# Substitutions in a minibinder against CheW

The target is the purine-binding chemotaxis protein CheW from an unclassified Synechococcus.

Target sequence: MAIDDIAVYNDLPEAGKFLNFQLGQERYSLAVAEVREIIRLCPITPVPRMPEHFLGVINLRGKIVPVIDLRQRLHLPGSEAKERACIIVVHHHTAASPDQLVGLQVDLVDEVVFIEQSAIEPVPDFCDTVDSKFIQAMAKYKDSVLAILSVAELLKDAGNLQATPALAPEQDQ

Starting binder: SRYYRAVDELLEDIEDEDIRNNLKLVARLAGPGPSDAEIDSFANAIVGGDSDDPEDIARADRVRALLREIFDAALALERAQ

Backbone model:
Amino acid sequence: MAIDDIAVYNDLPEAGKFLNFQLGQERYSLAVAEVREIIRLCPITPVPRMPEHFLGVINLRGKIVPVIDLRQRLHLPGSEAKERACIIVVHHHTAASPDQLVGLQVDLVDEVVFIEQSAIEPVPDFCDTVDSKFIQAMAKYKDSVLAILSVAELLKDAGNLQATPALAPEQDQ
Amino acid sequence: SRYYRAVDELLEDIEDEDIRNNLKLVARLAGPGPSDAEIDSFANAIVGGDSDDPEDIARADRVRALLREIFDAALALERAQ
Repeated sequence: MAIDDIAVYNDLPEAGKFLNFQLGQERYSLAVAEVREIIRLCPITPVPRMPEHFLGVINLRGKIVPVIDLRQRLHLPGSEAKERACIIVVHHHTAASPDQLVGLQVDLVDEVVFIEQSAIEPVPDFCDTVDSKFIQAMAKYKDSVLAILSVAELLKDAGNLQATPALAPEQDQ
Repeated sequence: SRYYRAVDELLEDIEDEDIRNNLKLVARLAGPGPSDAEIDSFANAIVGGDSDDPEDIARADRVRALLREIFDAALALERAQ
């Protein structure tokens, strides 16, 4: 019996607890299993020569944690920080940095909800608000539909965490 | 690149895992040849605390000196090929 063939072909997230949050007027979600903790927005130390969605770093109880702006990562309009803004701290696993932490700045954290497997569906024709590569699945919750974000895709470029060289090094050496 | 490997090797002997990981991350974010202003910002972030507290200022000064030493040594290693 090939038990592993189901897991290999399943690109939907597992049922479980999901953290709902907002970016601008849009609502999103991500699996609680990805979340280390949620903190209120605090001062962020900027890092020069990084992409615009990279806000900088914070000191989280003695650990330096990079923070990205999820609104800018998803190319959503507007960039005003609200009084209720939060940083969702997630685990980022790479071969080079297996237990790195990354902060995701969001406009508002709503609630944690349980979503059953039957309520989780693939992304059939998601079009204009967010690049579908960042959406892992859609979920029905009450009278709403939530986009579940792929933490792996969100952090793909942030996982390399290196300064953008001034004027590209291959041009100036 | 060789620079990033050199940074990792120089930091390998630091016993405190949190200090090592903070310096490693900052060195990767800053890249080769950071400016004095960039080093100041990173030292203050690593130290945290009250910017007017003399002890925090002294700690930031020591962290700044360490960061400069690490960057200079890593650049020297990269140039030696």

All structures and effects described here are computed, not measured by experiment.

## Step 1: D18W

D18W is predicted to be harmful. Asp18, on the binder's second helix, only grazes the target's Lys63, and with tryptophan there the binder has no reliable placement. Losing a negative charge near that lysine may matter, as may the added bulk. The starting binder remains the parent sequence.

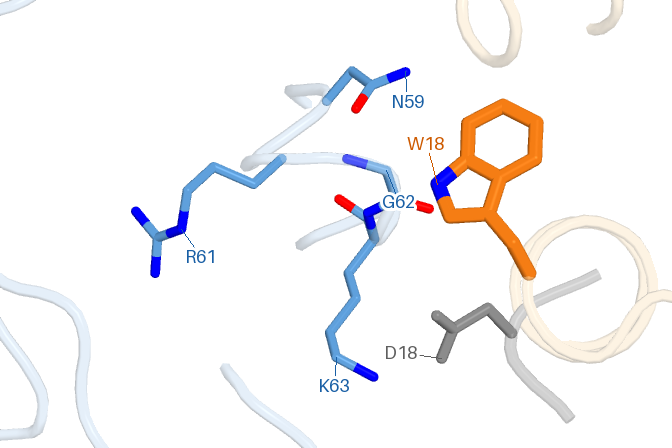
D18W overlaid on the parent pose near target Gly62 and Lys63, with the old side chain gray, the new one orange and target residues blue. Each close-up shows one of several predicted models, with close polar atoms joined by dashes; the discussion ignores those that don't recur across predictions.

## Step 2: L25V and L29Q

With L25V and L29Q, computed binding goes down. Both leucines lie on helix 2, Leu25 against target Ile64 and Pro66, and Leu29 against target Val47. Shortening one and making the other polar probably weakens this hydrophobic contact. The pose becomes uncertain, and neither substitution is kept.

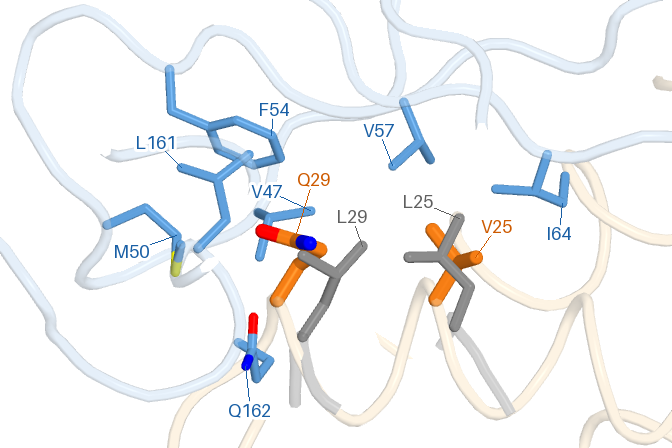
L25V and L29Q beside target Val47, Met50, Phe54 and Ile64.

## Step 3: N22F and L25W

The pair N22F and L25W is predicted to destabilize the complex and is dropped. Binder Asn22 hydrogen-bonds to the backbone of target Gly62 and Ile64, which a phenylalanine side chain cannot do. Tryptophan may also crowd the space Leu25 occupies, but with no dependable pose the two effects cannot be separated.

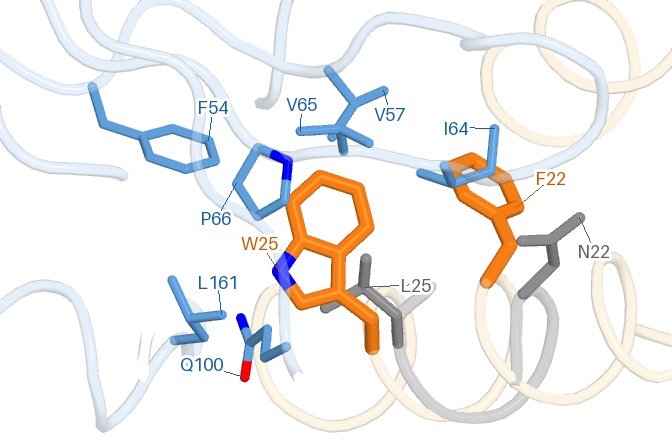
N22F and L25W overlaid on the parent pose near target Val57, Ile64 and Pro66.

## Step 4: R28E and A30M

Computed binding falls with R28E and A30M. Binder Arg28 brushes target Leu161 to Ala163, while Ala30, in the loop after helix 2, hydrogen-bonds through its backbone to target Arg49. The charge reversal or the larger loop residue could be why the binder no longer docks convincingly. The parent sequence stands.

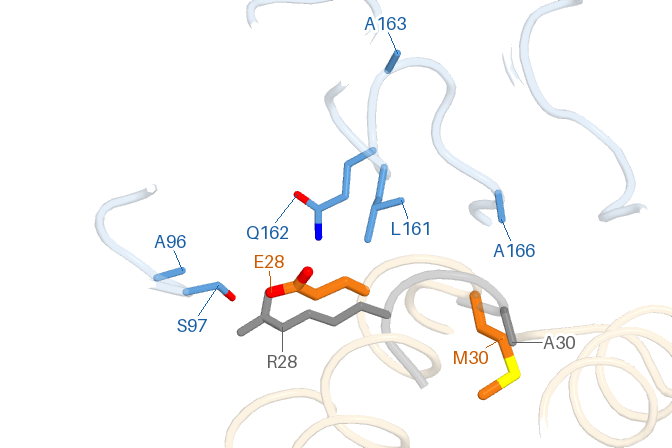
R28E and A30M with target Leu161, Gln162 and Ala163.

## Step 5: R28Y and F42V

R28Y with F42V is predicted to be harmful. Binder Arg28 lightly touches the target's Leu161 region, and Phe42, on helix 3, just reaches target Val47. Such faint contacts do not explain why the variant lacks a settled pose. Both substitutions are discarded.

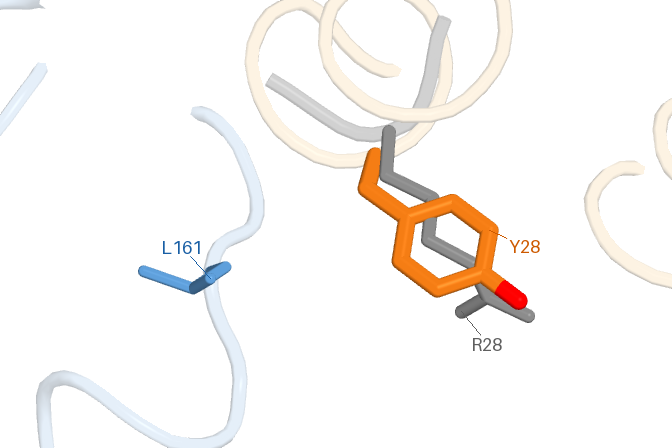
R28Y overlaid on the parent pose beside target Leu161.

## Step 6: L25Y

L25Y is predicted to stabilize the complex greatly. Tyrosine keeps the leucine's packing against target Ile64 and Pro66 and adds a hydrogen bond to the backbone of target Leu161. The ring appears to suit the nonpolar surface while carrying a hydroxyl out to a polar partner.

This becomes the parent sequence. In it, binder Leu29 rests against target Val47, Met50, Phe54 and Leu161, and binder Phe42 against target Thr45 and Val47.

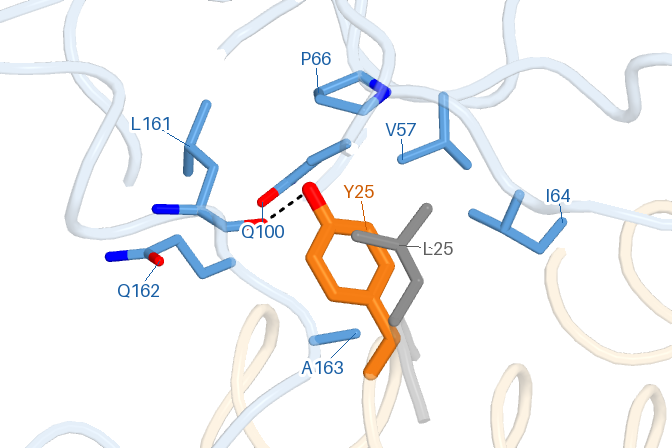
L25Y among target Ile64, Pro66 and Leu161.

## Step 7: Y25L and L29W

Under Y25L and L29W, computed binding goes down. The binder shifts, and the restored Leu25 only skims target Ile64 and Gln100. Trp29 covers target Val47, Met50, Phe54, Val57 and Pro66 and hydrogen-bonds to the Leu161 backbone, while binder Asp18 gains a salt bridge to target Lys63. These gains apparently do not make up for the tyrosine, which stays in the parent sequence along with Leu29.

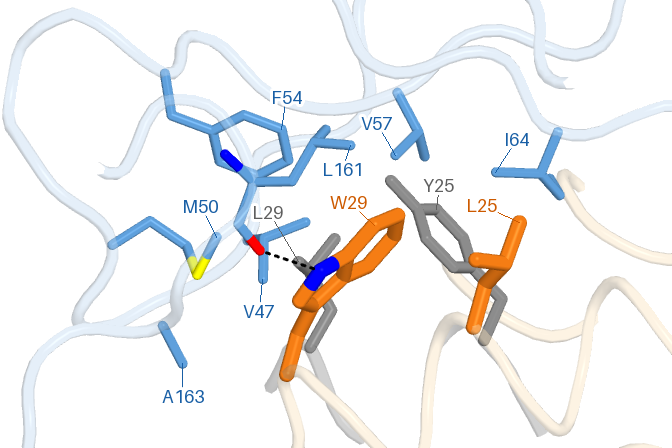
Y25L and L29W near target Val47, Met50, Phe54, Ile64 and Leu161.

## Step 8: S41R and A45V

S41R and A45V, both on helix 3, are together predicted to be harmless, with no clear gain. Binder Arg41 grazes target Thr45 just as the serine does. Binder Val45 keeps the alanine's contact with Thr45 and its backbone hydrogen bond to target Asn59, and extends the packing to Ile58, Asn59 and Ile64. The extra contact brings no net benefit in this pairing, so the parent sequence is unchanged.

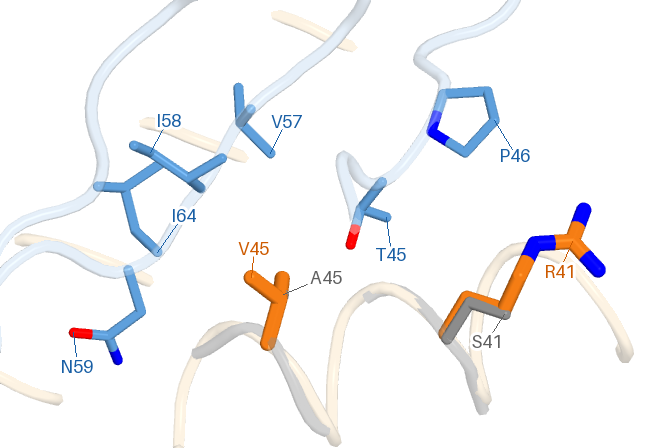
S41R and A45V beside target Thr45, Ile58, Asn59 and Ile64.

## Step 9: Y25N and A30W

Computed binding drops sharply with Y25N and A30W, and no credible pose remains. Asparagine is probably too short and polar to replace binder Tyr25 against target Ile64 and Pro66. Tryptophan also adds bulk where binder Ala30 sits lightly by target Val47 and Pro48. Neither is carried forward.

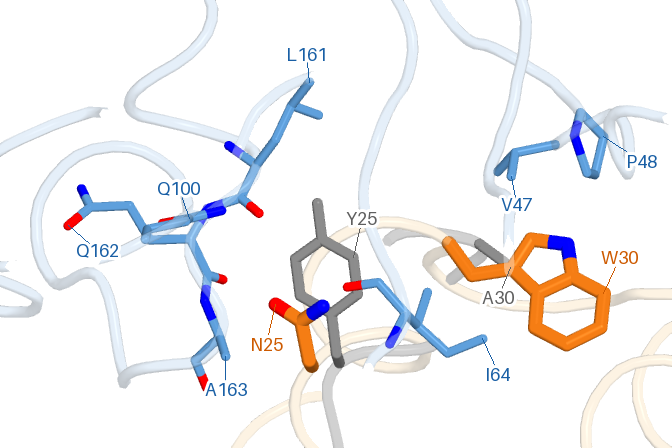
Y25N and A30W overlaid on the parent pose near target Val47, Pro48, Ile64 and Leu161.

## Step 10: Y4R and F42E

Y4R and F42E are predicted to destabilize the complex severely and are rejected. Tyr4, on the binder's first helix, has no stable target contact, whereas Phe42 leans on target Thr45 and Val47. A carboxylate on that largely nonpolar surface is the likelier reason the pose becomes unreliable, though Arg4 could disturb the binder itself.

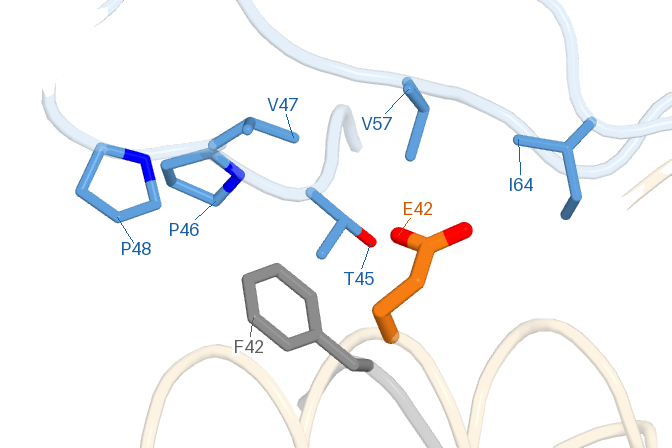
F42E beside target Thr45, Val47 and Pro48.

## Step 11: F42N and G48N

The combination of F42N and G48N is predicted to be very harmful. The binder again loses its ring against target Thr45 and Val47, and its placement is left in doubt. Binder Gly48 hardly touches target Asn59, though replacing a loop glycine can strain the backbone. The parent sequence is retained.

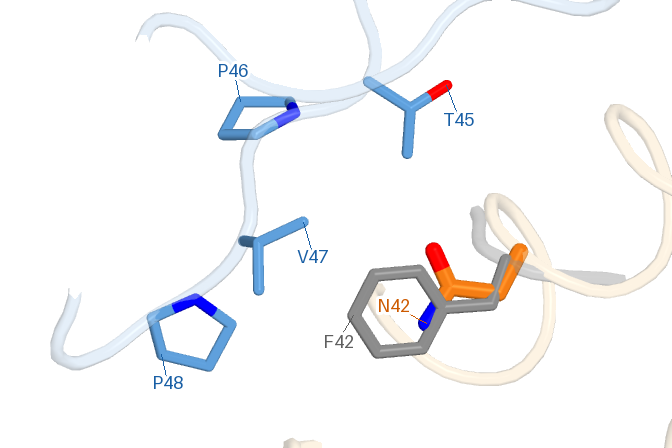
F42N overlaid on the parent pose beside target Thr45 and Val47.

## Step 12: Y4F and S41K

With Y4F and S41K, computed binding goes down steeply. Binder Phe4 gains packing against target Pro169, and Lys41, like the serine, only brushes target Thr45. The contacts do not account for the loss, and the pair is set aside.

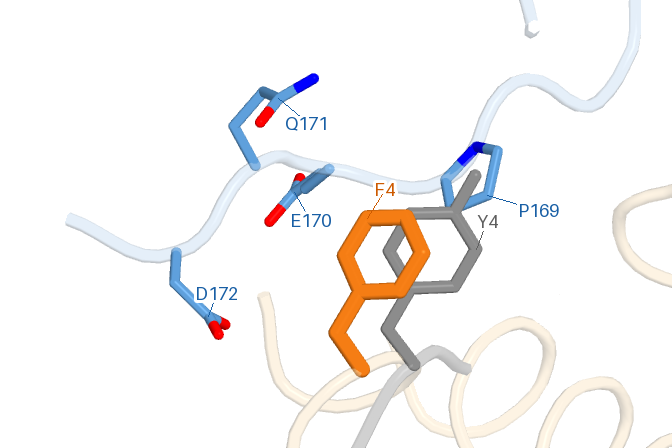
Y4F near target Pro169, Glu170 and Gln171.

## Step 13: L29Q and G48A

L29Q with G48A is predicted to destabilize the complex markedly, and neither is kept. Glutamine puts a polar amide where binder Leu29 meets target Val47, Met50, Phe54 and Leu161, a plausible reason that no firm pose emerges. Ala48 adds only a methyl group at the binder's marginal contact with target Asn59.

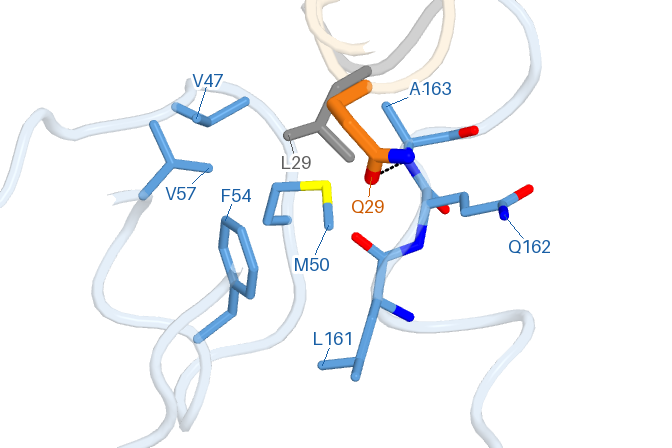
L29Q among target Val47, Met50, Phe54 and Leu161.

## Step 14: P34Q and A45V

P34Q and A45V are predicted to be helpful and enter the parent sequence. Binder Gln34 lies against target Pro48, where the loop proline has no lasting contact. Binder Val45 keeps its backbone bond to Asn59 and spreads from target Thr45 onto Val57, Ile58, Asn59 and Ile64, while binder Ile46 loses its contact with Ile64.

The branched valine seems to fit this strand surface. It gives no net gain alongside S41R in step 8, however, so neither substitution can take sole credit.

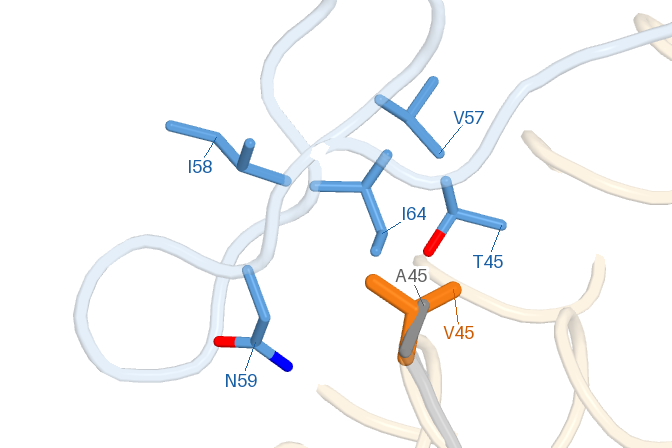
A45V against target Thr45, Val57, Ile58, Asn59 and Ile64.

## Step 15: D56N and A65P

Computed binding goes up with D56N and A65P, and both join the parent sequence. They lie on binder helix 4 and have no steady target contact before or after. Elsewhere, binder Arg28 gains a backbone-to-backbone hydrogen bond with target Ala163, and Tyr25 settles back against target Pro66. Binder Val26 and Val45 lose target Ile64, and Gln34 loses target Pro48.

The effect is presumably indirect, perhaps a change in how the helices sit, since proline tends to disrupt a helix.

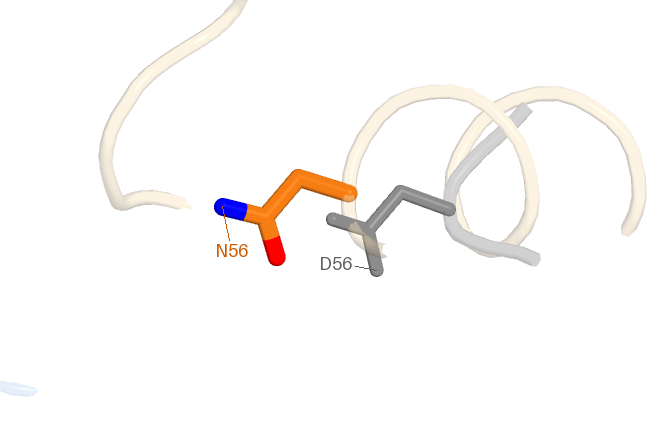
D56N, with no target residue close enough to draw.

## Step 16: E38D and G48A

E38D and G48A are predicted to be harmless, leaving computed binding about level, and are not adopted. On the binder, position 38 still just reaches target Pro48, and position 48 still skims target Asn59. This tolerance of Ala48, albeit in a later parent sequence, points to L29Q as the main problem in step 13.

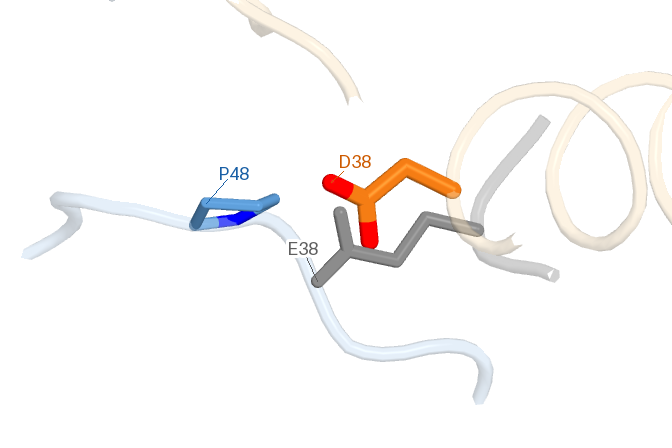
E38D beside target Pro48.

## The final design

The best design comes from step 15 and carries L25Y, P34Q, A45V, D56N and A65P. Its predicted binding is far better than that of the starting binder, and its interface is modelled with confidence.

Final binder: SRYYRAVDELLEDIEDEDIRNNLKYVARLAGPGQSDAEIDSFANVIVGGDSDDPENIARADRVRPLLREIFDAALALERAQ

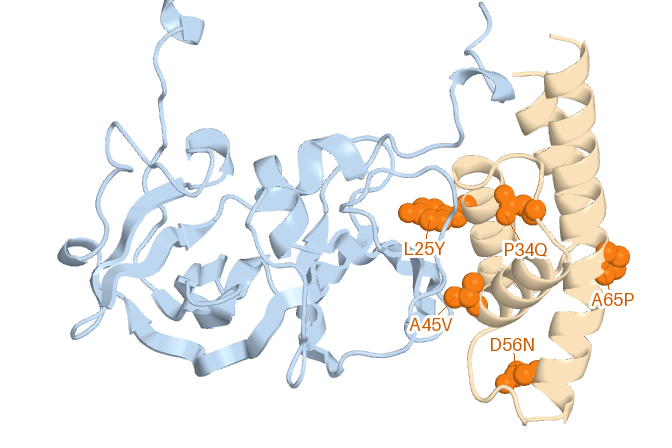
The final complex, with the target pale blue, the binder pale orange and the substituted side chains as orange spheres.

## What this target wants from a binder

The predictions favor hydrophobic packing bordered by hydrogen bonds to the target's backbone. On binder helix 2, they prefer tyrosine at 25, over target Ile64 and Pro66, and leucine at 29, against Val47 and Leu161. L25Y is the only gain traced to a single substitution, although its hydrogen bond to Leu161 does not persist in the final model. Binder Asn22 supplies an amide for the backbone of target Gly62 and Ile64, and Asp18 a negative charge for Lys63.

On binder helix 3, the predictions favor phenylalanine at 42, against target Thr45 and Val47, and accommodate valine at 45, along Val57 to Asn59. The binder's backbone also contributes, bonding to target Asn59 from positions 45 and 46, to Ala163 from 28 and 29, and to Arg49 from 32.

The predictions disfavor tryptophan at binder position 18. They also argue against smaller or polar replacements for Tyr25, Leu29 and Phe42, and against bulky residues at 22 and 30, although these were all tried in pairs. Extra contacts alone do not ensure better computed binding, and substitutions away from the interface can still change it.